The target is a DUF4279 domain-containing protein from Erysipelotrichaceae.

Target sequence: MEDSGICSLIIKGENLNFKKIEKVIGIESTQKFEKGKIVSKVIGKIEFDLIRFDIKVDKGESPNNALNKLADTLLESKDFLKKNKDVYDIYLNCYIQSDYAQVNYVISSEVIKKISLLDLNLKISLLSWGGAELD

Starting minibinder sequence: SNLSGLTPAQKEFALFARKHPAYAADIAIDNVKDPKLLLRIGRYFRKLIDGEDATDDQYKEIYDVFADIRNQ

Co-folded model of the target and the binder:
């Protein structure tokens, strides 16, 4: 069984200009929600505008590769991101899922340097199911 | 799954979770404190994130977790 996941740029805020953000980032967003949209009754109303840009971590691939690709895409936009960090909540998200109790990855010094230049927080979310599929 | 075994509220949630499983998983990770419960529903999120579907019963189970989160 191979691990998989999604690495993302996430921007949350008020009155996001989705078209401008996509133009500056240089790619079409994966998902955008307007403040006030009811996504389901049990989840409730979206409290902020949200736009996210996802890169899938395919089975057997490292999250490092997805983070590198995302960081390379975003470096051309670092001035925009740095200017807007006081107004919007902007961060990188690395979500990894696994069937095994042990999950280990290397985030290379090169990728760490690129993320540092963007001056963005990296949120890491791991969801591991500890070999339950051995049944 | 055609979702025919779900109530309207459960179906609404299932359509959202099917379309945005990573976002739904993030909510569960941030809010579910019972690690055994998170482990169990996490298998369903893995299927959805990998592009597979869940069964109606699996969607009901995830829905119940989110209903519990909301009722706090």
């Amino acid at each position: 069984m191979e691990d998989s996941g999604i690495c993302s740029l996430i921007i949350k805020g008020e009155n996001l200009n989705f078209k401008k953000i996509e133009k500056v980032i240089g790619i079409e967003s994966t998902q955008k929600f307007e403040k006030g949209k009811i996504v389901s009754k049990v989840i409730g109303k979206i409290e902020f505008d949200l736009i996210r840009f996802d890169i899938k971590v395919d089975k057997g691939e490292s999250p490092n590769n997805a983070l590198n690709k995302l960081a390379d895409t975003l470096l051309e936009s670092k001035d925009f991101l740095k200017k807007n960090k006081d107004v919007y909540d902007i961060y990188l998200n690395c979500y990894i899922q696994s069937d095994y109790a042990q999950v280990n990855y290397v985030i290379s010094s090169e990728v760490i340097k690129k993320i540092s230049l963007l001056d963005l927080n990296l949120k890491i979310s791991l969801l591991s199911w500890g070999g339950a599929e051995l049944d | 799954s055609n979702l025919s075994g779900l109530t309207p509220a459960q179906k609404e949630f299932a359509l959202f979770a099917r379309k945005h499983p990573a976002y739904a998983a993030d909510i569960a990770i941030d809010n579910v404190k019972d690690p055994k419960l998170l482990l169990r529903i996490g298998r369903y999120f893995r299927k959805l994130i990998d592009g597979e579907d869940a069964t109606d019963d699996q969607y009901k189970e995830i829905y119940d977790v989110f209903a519990d989160i909301r009722n706090q």

All structures and effects on binding described here were computed, and none was observed experimentally.

## Round 1: Asp50 to Glu

Asp50, in the binder's third helix, hydrogen-bonded to the target's Ser4 and Gln97 and formed a salt bridge with its Lys59. Lengthening it to Glu left the modelled interaction essentially unchanged. Glu kept the Ser4 and Lys59 contacts but not Gln97, suggesting that either acid could serve here. The starting design remained the current lead.

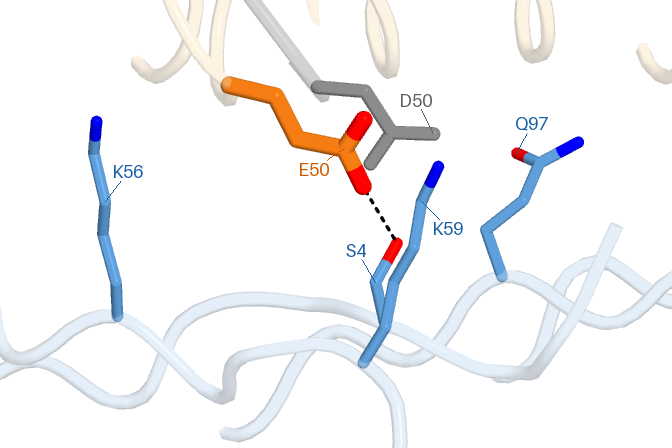
Asp50 to Glu beside Ser4, Lys56, Lys59 and Gln97, with the old side chain gray, the new one orange and target residues blue. The close-ups each come from a single predicted structure, whose polar contacts are dashed; only those that persist from model to model count as bonds in the text.

## Round 2: Ala25 to Gly

Ala25, in the binder's second helix, had no consistent contact with the target. The predicted effect of Gly was neutral, and Ala was kept. Gly made no contact either, so the missing methyl group had probably contributed little.

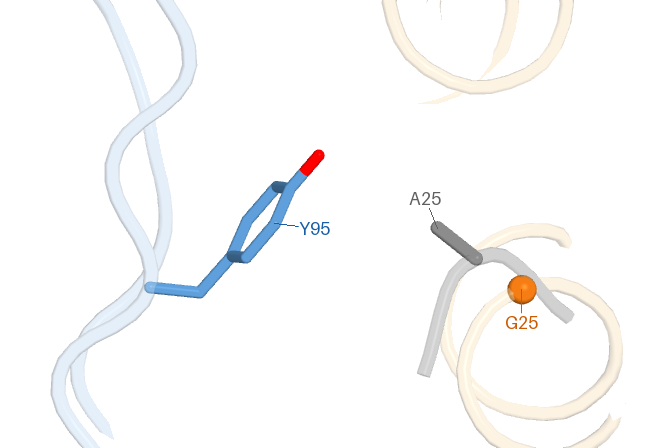
Ala25 to Gly, with the target's Tyr95.

## Round 3: Ala22 to Ser

Ala22, also in the second helix, only grazed the target's Ile6 and Arg52. With Ser there, the design was expected to be a stronger binder, and it became the current lead.

Ser hydrogen-bonded to the target's Gln31 and Asp54, so a small hydroxyl apparently satisfied polar groups that a methyl could not. Elsewhere, binder Ile29 reached target Ser125 and binder Glu52 paired with target Lys59, while binder Asp50 lost its bond to Gln97.

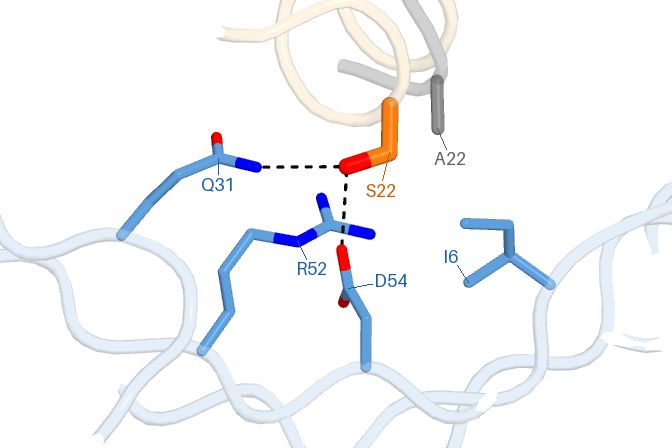
Ala22 to Ser among the target's Ile6, Gln31, Arg52 and Asp54.

## Round 4: Leu39 to Ile

Leu39, in the binder's third helix, lay against the target's Leu127, Ser128 and Trp129. The change to Ile brought a predicted loss. Ile held on to Ser128 and Trp129 but missed Leu127, perhaps because branching nearer the backbone shifted its bulk away from that hydrophobic partner. A new salt bridge from binder Arg43 to target Asp135 did not compensate.

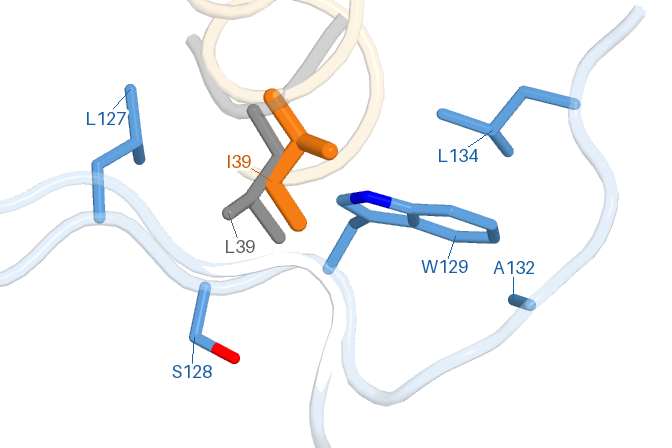
Leu39 to Ile near the target's Leu127, Ser128 and Trp129.

## Round 5: Tyr23 to Asp

The binder's Tyr23, in the second helix, covered a hydrophobic patch formed by the target's Phe33, Ile46 and Leu50. With Asp in its place, the modelled interaction got weaker.

Asp still touched Phe33 and found a salt bridge with the target's Arg52, but Ile46 and Leu50 were released, and binder Ser22 lost its hydrogen bonds. The charge pair was probably a poor exchange for the ring's nonpolar coverage.

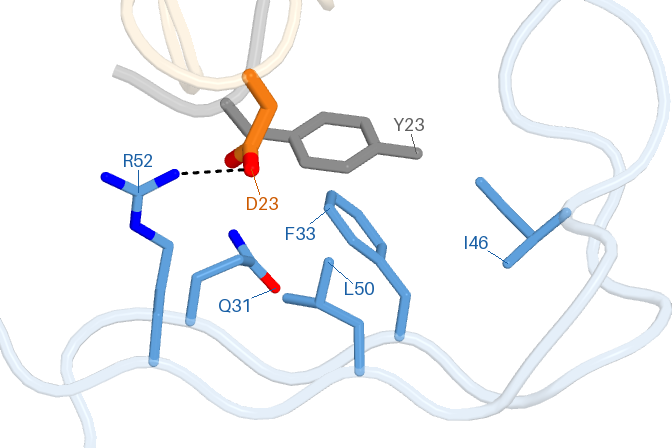
Tyr23 to Asp, with the target's Phe33, Ile46, Leu50 and Arg52.

## Round 6: Tyr23 to His

The same binder tyrosine, spanning target Phe33, Ile46 and Leu50, was next changed to His. The predicted effect was negative. His reached only Phe33, suggesting that its smaller, more polar ring could not cover the patch. Farther away, binder Leu39 slipped off the target's Leu127 and Ser128.

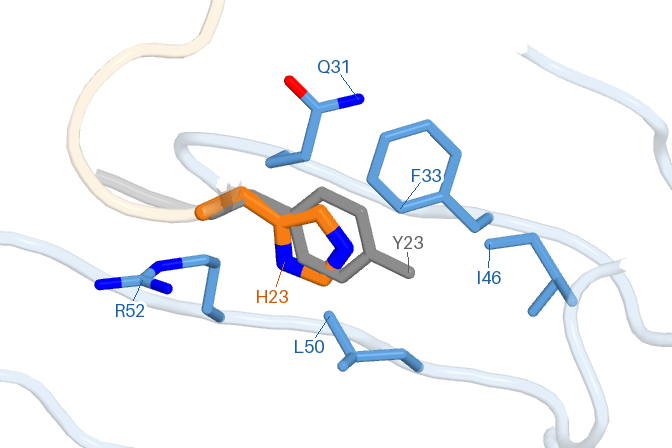
Tyr23 to His beside the target's Phe33, Ile46 and Leu50.

## Round 7: Arg46 to Lys

Arg46, in the binder's third helix, hydrogen-bonded to the target's Ser4 and Glu2 backbone, leaned on Gln97 and formed a salt bridge with Asp99. The Lys variant was expected to be a weaker binder.

Lys touched Gln97 and Trp129, but made none of those polar bonds and placed its charge close to the target's Lys59. Repulsion from that like charge, with no new bond to offset it, was a plausible cause.

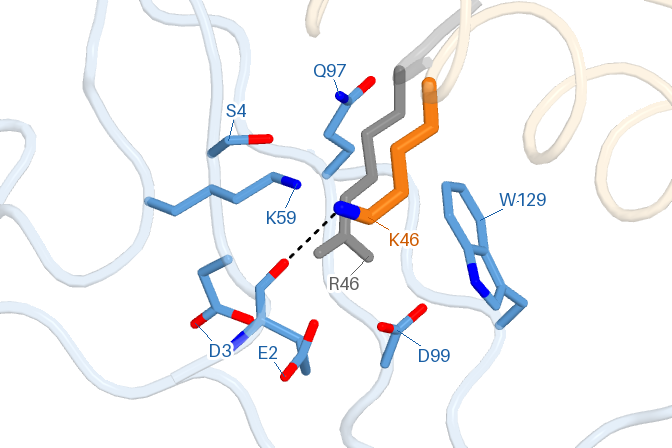
Arg46 to Lys amid the target's Glu2, Ser4, Lys59, Gln97, Asp99 and Trp129.

## Round 8: Ile49 to Met

Ile49, farther along the binder's third helix, nestled against the target's Ile6 and Tyr95. Replacing it with Met weakened the modelled interaction. Met left both partners and only brushed the target's Lys56. Although hydrophobic, its flexible, unbranched chain seemed a poor match for the space Ile had filled.

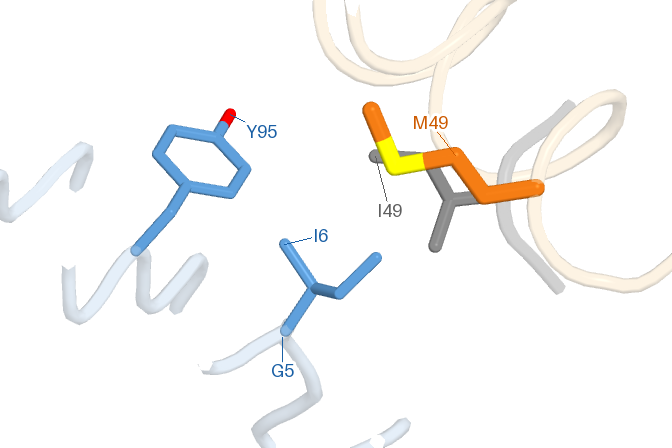
Ile49 to Met, with the target's Gly5, Ile6 and Tyr95.

## Round 9: Asp30 to Ser

Asp30, in the binder's second helix, formed a salt bridge with the target's Lys123. Changing it to Ser gave a predicted loss. The short, neutral Ser found no lasting partner, and binder Ser22 also lost its bonds to target Gln31 and Asp54. The charge pair may have helped hold this whole helix in position.

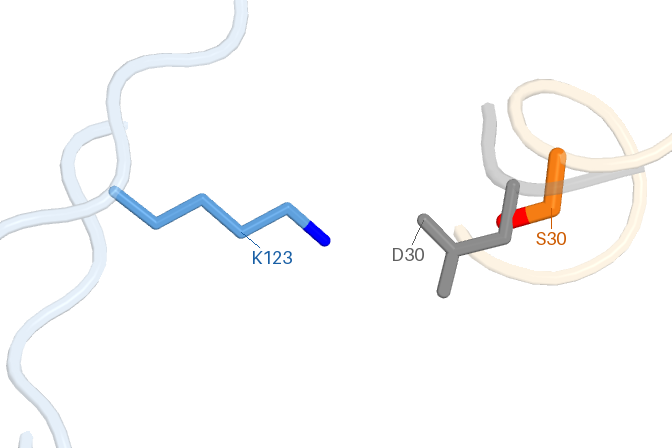
Asp30 to Ser opposite the target's Lys123.

## Round 10: Ala25 to Val

In the current lead, the binder's Ala25 just skimmed the target's Tyr95. Enlarging it to Val produced a predicted gain, and Val25 was carried forward with Ser22.

Val rested against Tyr95, probably filling a gap beside the ring that neither Ala nor Gly could close. In the binder's first helix, Glu12 and Phe16 also gained packing against the target's Lys41 and Ser40, respectively.

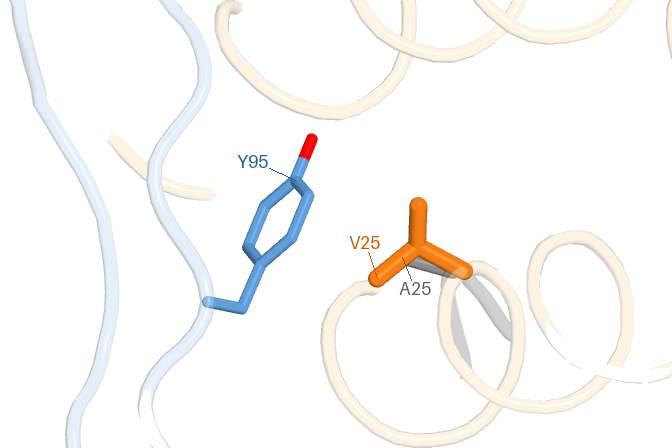
Ala25 to Val next to the target's Tyr95.

## Round 11: Tyr23 to Phe

Binder Tyr23 now lay against the target's Phe33 and Leu50. When the change to Phe removed its hydroxyl, the modelled interaction got weaker. Phe kept both partners and added Ile46, so the local contacts did not explain the result. The first helix did lose its newly gained packing, but the link to the hydroxyl was unclear.

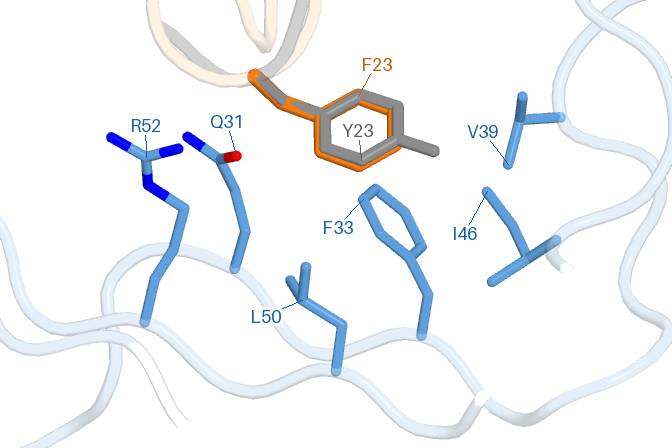
Tyr23 to Phe, with the target's Phe33, Ile46 and Leu50.

## Round 12: Leu39 to Ile

Binder Leu39, still against the target's Leu127, Ser128 and Trp129, was changed to Ile again, this time with Val25 present. The predicted effect was negative here too. Ile retained only Trp129, and binder Ile49 shifted from target Tyr95 to Gln97. Missing Leu127 in both backgrounds pointed to a preference for leucine's shape.

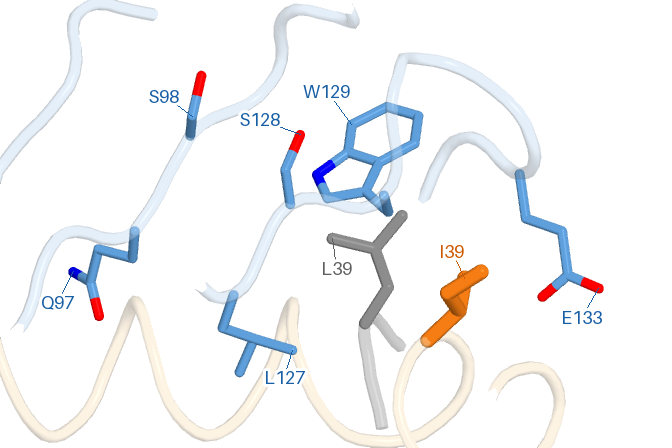
Leu39 to Ile in the Val25 background, near the target's Leu127, Ser128 and Trp129.

## Round 13: Ile49 to Leu

The binder's Ile49, in contact with the target's Ile6 and Tyr95, was swapped for its isomer Leu. The resulting design was expected to be a weaker binder. Leu kept both partners, leaving no obvious local cause. Its different branching may have altered how the binder sat, since binder Leu39 lost target Leu127 and the first helix lost some packing.

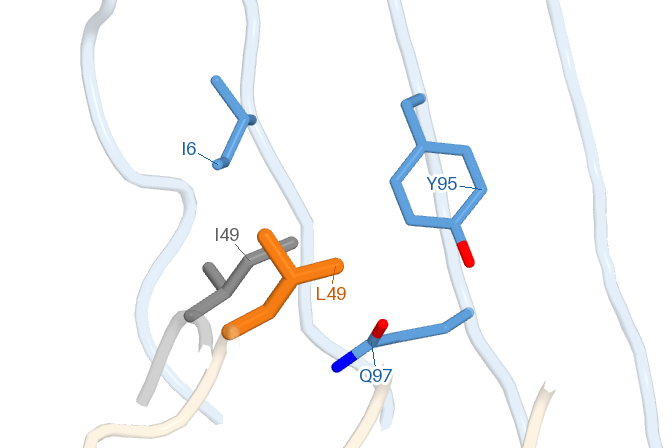
Ile49 to Leu beside the target's Ile6, Tyr95 and Gln97.

## Round 14: Leu39 to Arg

Arg was next put in place of binder Leu39, which touched the target's Leu127, Ser128 and Trp129. This gave a predicted loss. Arg lay along Trp129, hydrogen-bonded to its backbone and reached the target's Ala132, but left Leu127 and Ser128. As with Ile, giving up the hydrophobic contact with Leu127 seemed to outweigh what was gained.

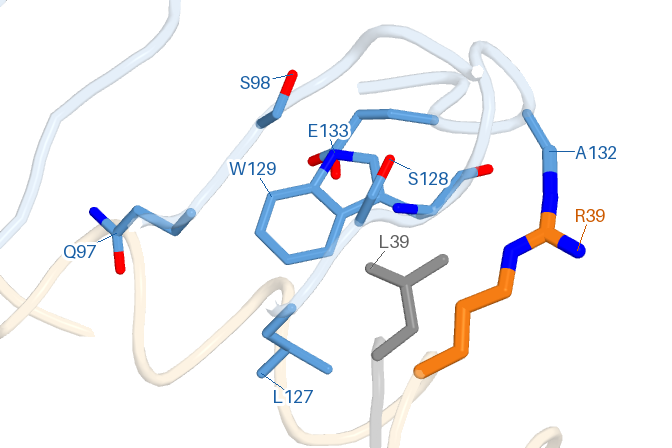
Leu39 to Arg, with the target's Leu127, Ser128, Trp129 and Ala132.

## Round 15: Ile49 to Gln

Binder Ile49, seated against the target's Ile6 and Tyr95, was changed to the polar Gln. The modelled interaction got much weaker.

Gln made only glancing contact with target Ile6, Lys56, Tyr95 and Gln97, and binder Ser22 lost its hydrogen bonds. Met and Leu had at least been nonpolar. Gln probably combined a poor fit with the cost of bringing an unpaired amide into a hydrophobic site.

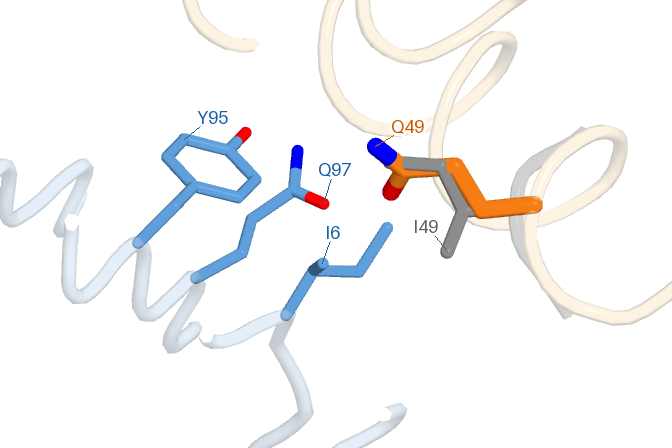
Ile49 to Gln among the target's Ile6, Tyr95 and Gln97.

## Round 16: Arg43 to Tyr

Arg43, in the binder's third helix, formed salt bridges with the target's Asp99 and Asp135. The predicted effect of Tyr was negative. The ring settled against the target's Trp129 and Leu134, but the salt bridges were gone. This acidic neighborhood appeared to reward charge pairing more than added hydrophobic contact.

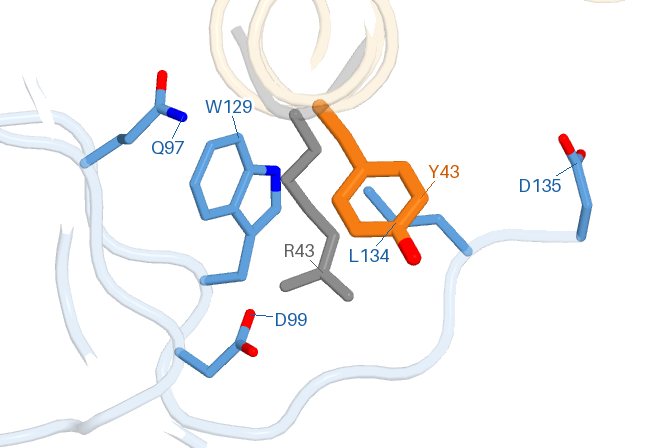
Arg43 to Tyr near the target's Asp99, Trp129, Leu134 and Asp135.

## Round 17: Arg46 to Thr

Binder Arg46 touched the target's Ser4 and Gln97, hydrogen-bonded to its Glu2 backbone and paired with its Asp99. With Thr instead, the design was expected to be a stronger binder and became the current lead.

Thr kept the Ser4 and Gln97 contacts and hydrogen-bonded to the target's Tyr95. The backbone of binder Gly42 also bonded to Tyr95, while binder Arg43 gained contact with Gln97 and still paired with Asp99. A short, neutral side chain probably let the helix sit more snugly, without the repulsion that Lys had met.

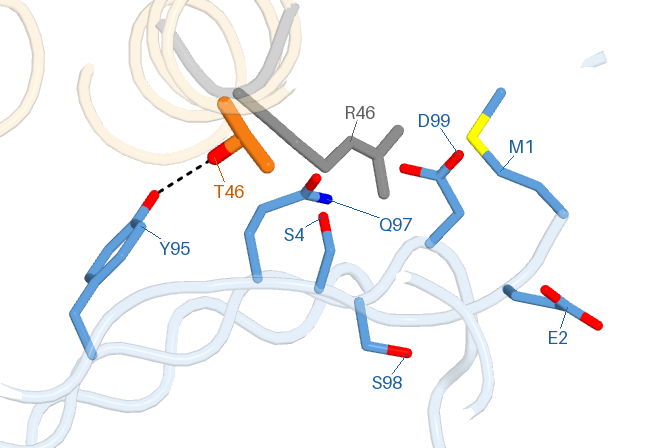
Arg46 to Thr amid the target's Glu2, Ser4, Tyr95, Gln97 and Asp99.

## Round 18: Ile29 to Ala

Ile29, one turn beyond Val25 in the binder's second helix, pressed against the target's Tyr95. Trimming it to Ala led to a predicted loss. Ala no longer reached Tyr95 and only grazed the target's Ser125. As at position 25, nonpolar bulk beside that ring seemed to matter.

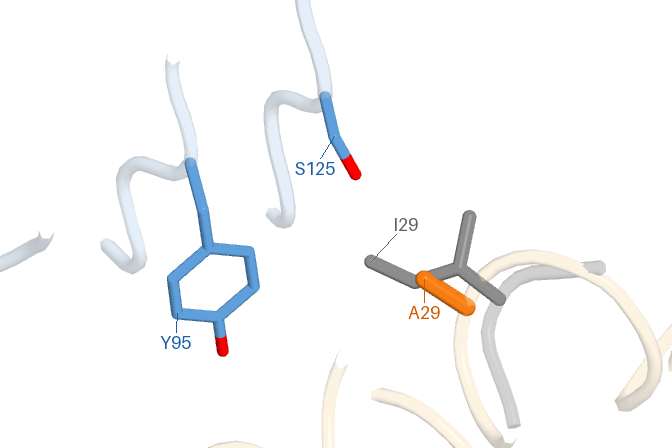
Ile29 to Ala, with the target's Tyr95 and Ser125.

## Round 19: Arg43 to Lys

Binder Arg43 now lay against the target's Gln97 and Asp99, forming a salt bridge with the latter. With Lys, the modelled interaction got weaker. Despite keeping the charge, Lys left both partners for the target's Trp129. Like Tyr, it failed to pair with Asp99, suggesting that arginine's reach and broad guanidinium group were needed.

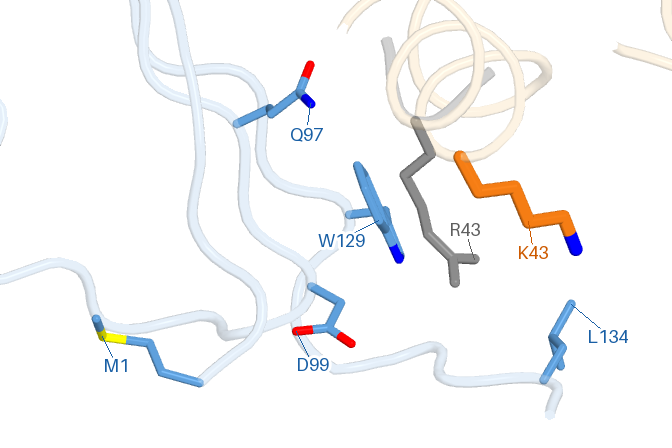
Arg43 to Lys near the target's Gln97, Asp99 and Trp129.

## What the predictions favor

The best design came from round 17 and combined Ala22 to Ser, Ala25 to Val and Arg46 to Thr. It was expected to be a much stronger binder than the start, and its interface was modelled with confidence.

Final sequence: SNLSGLTPAQKEFALFARKHPSYAVDIAIDNVKDPKLLLRIGRYFTKLIDGEDATDDQYKEIYDVFADIRNQ

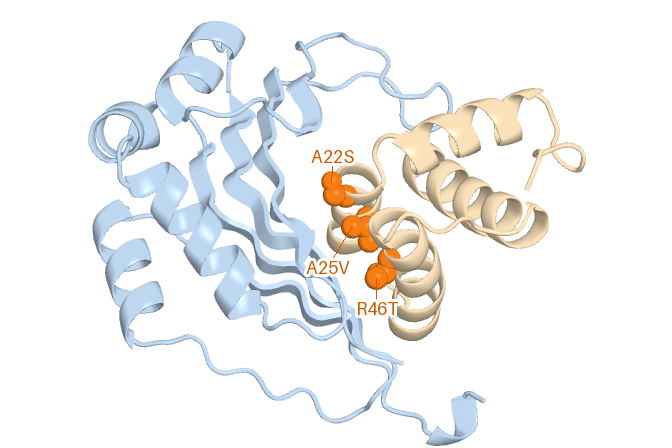
The final complex, with the target pale blue, the binder pale orange and the side chains that differ from the start as orange spheres.

The predictions favored surrounding the target's Tyr95 with branched hydrophobic side chains at binder positions 25, 29 and 49, and offering it a hydrogen bond from Thr46. They preferred Tyr at binder position 23, over target Phe33 and Leu50, and Leu at 39, against target Leu127 and Trp129. Binder Phe13, Phe16, Tyr63 and Phe66 covered the target's loop from Val39 to Ile43, although none was varied.

For polar contacts, the models favored binder Ser22 facing target Gln31 and Asp54, binder Asp30 facing target Lys123, and binder Arg43 facing target Asp99. Either Asp or Glu served at binder position 50, near the target's lysines.

The predictions argued against small or polar replacements in the hydrophobic sites, above all Gln at binder position 49, and against Lys at 46, close to the target's Lys59. Even conservative swaps at 23, 39, 43 and 49 gave predicted losses, so this target appeared to want the exact shape of a side chain as well as its chemistry.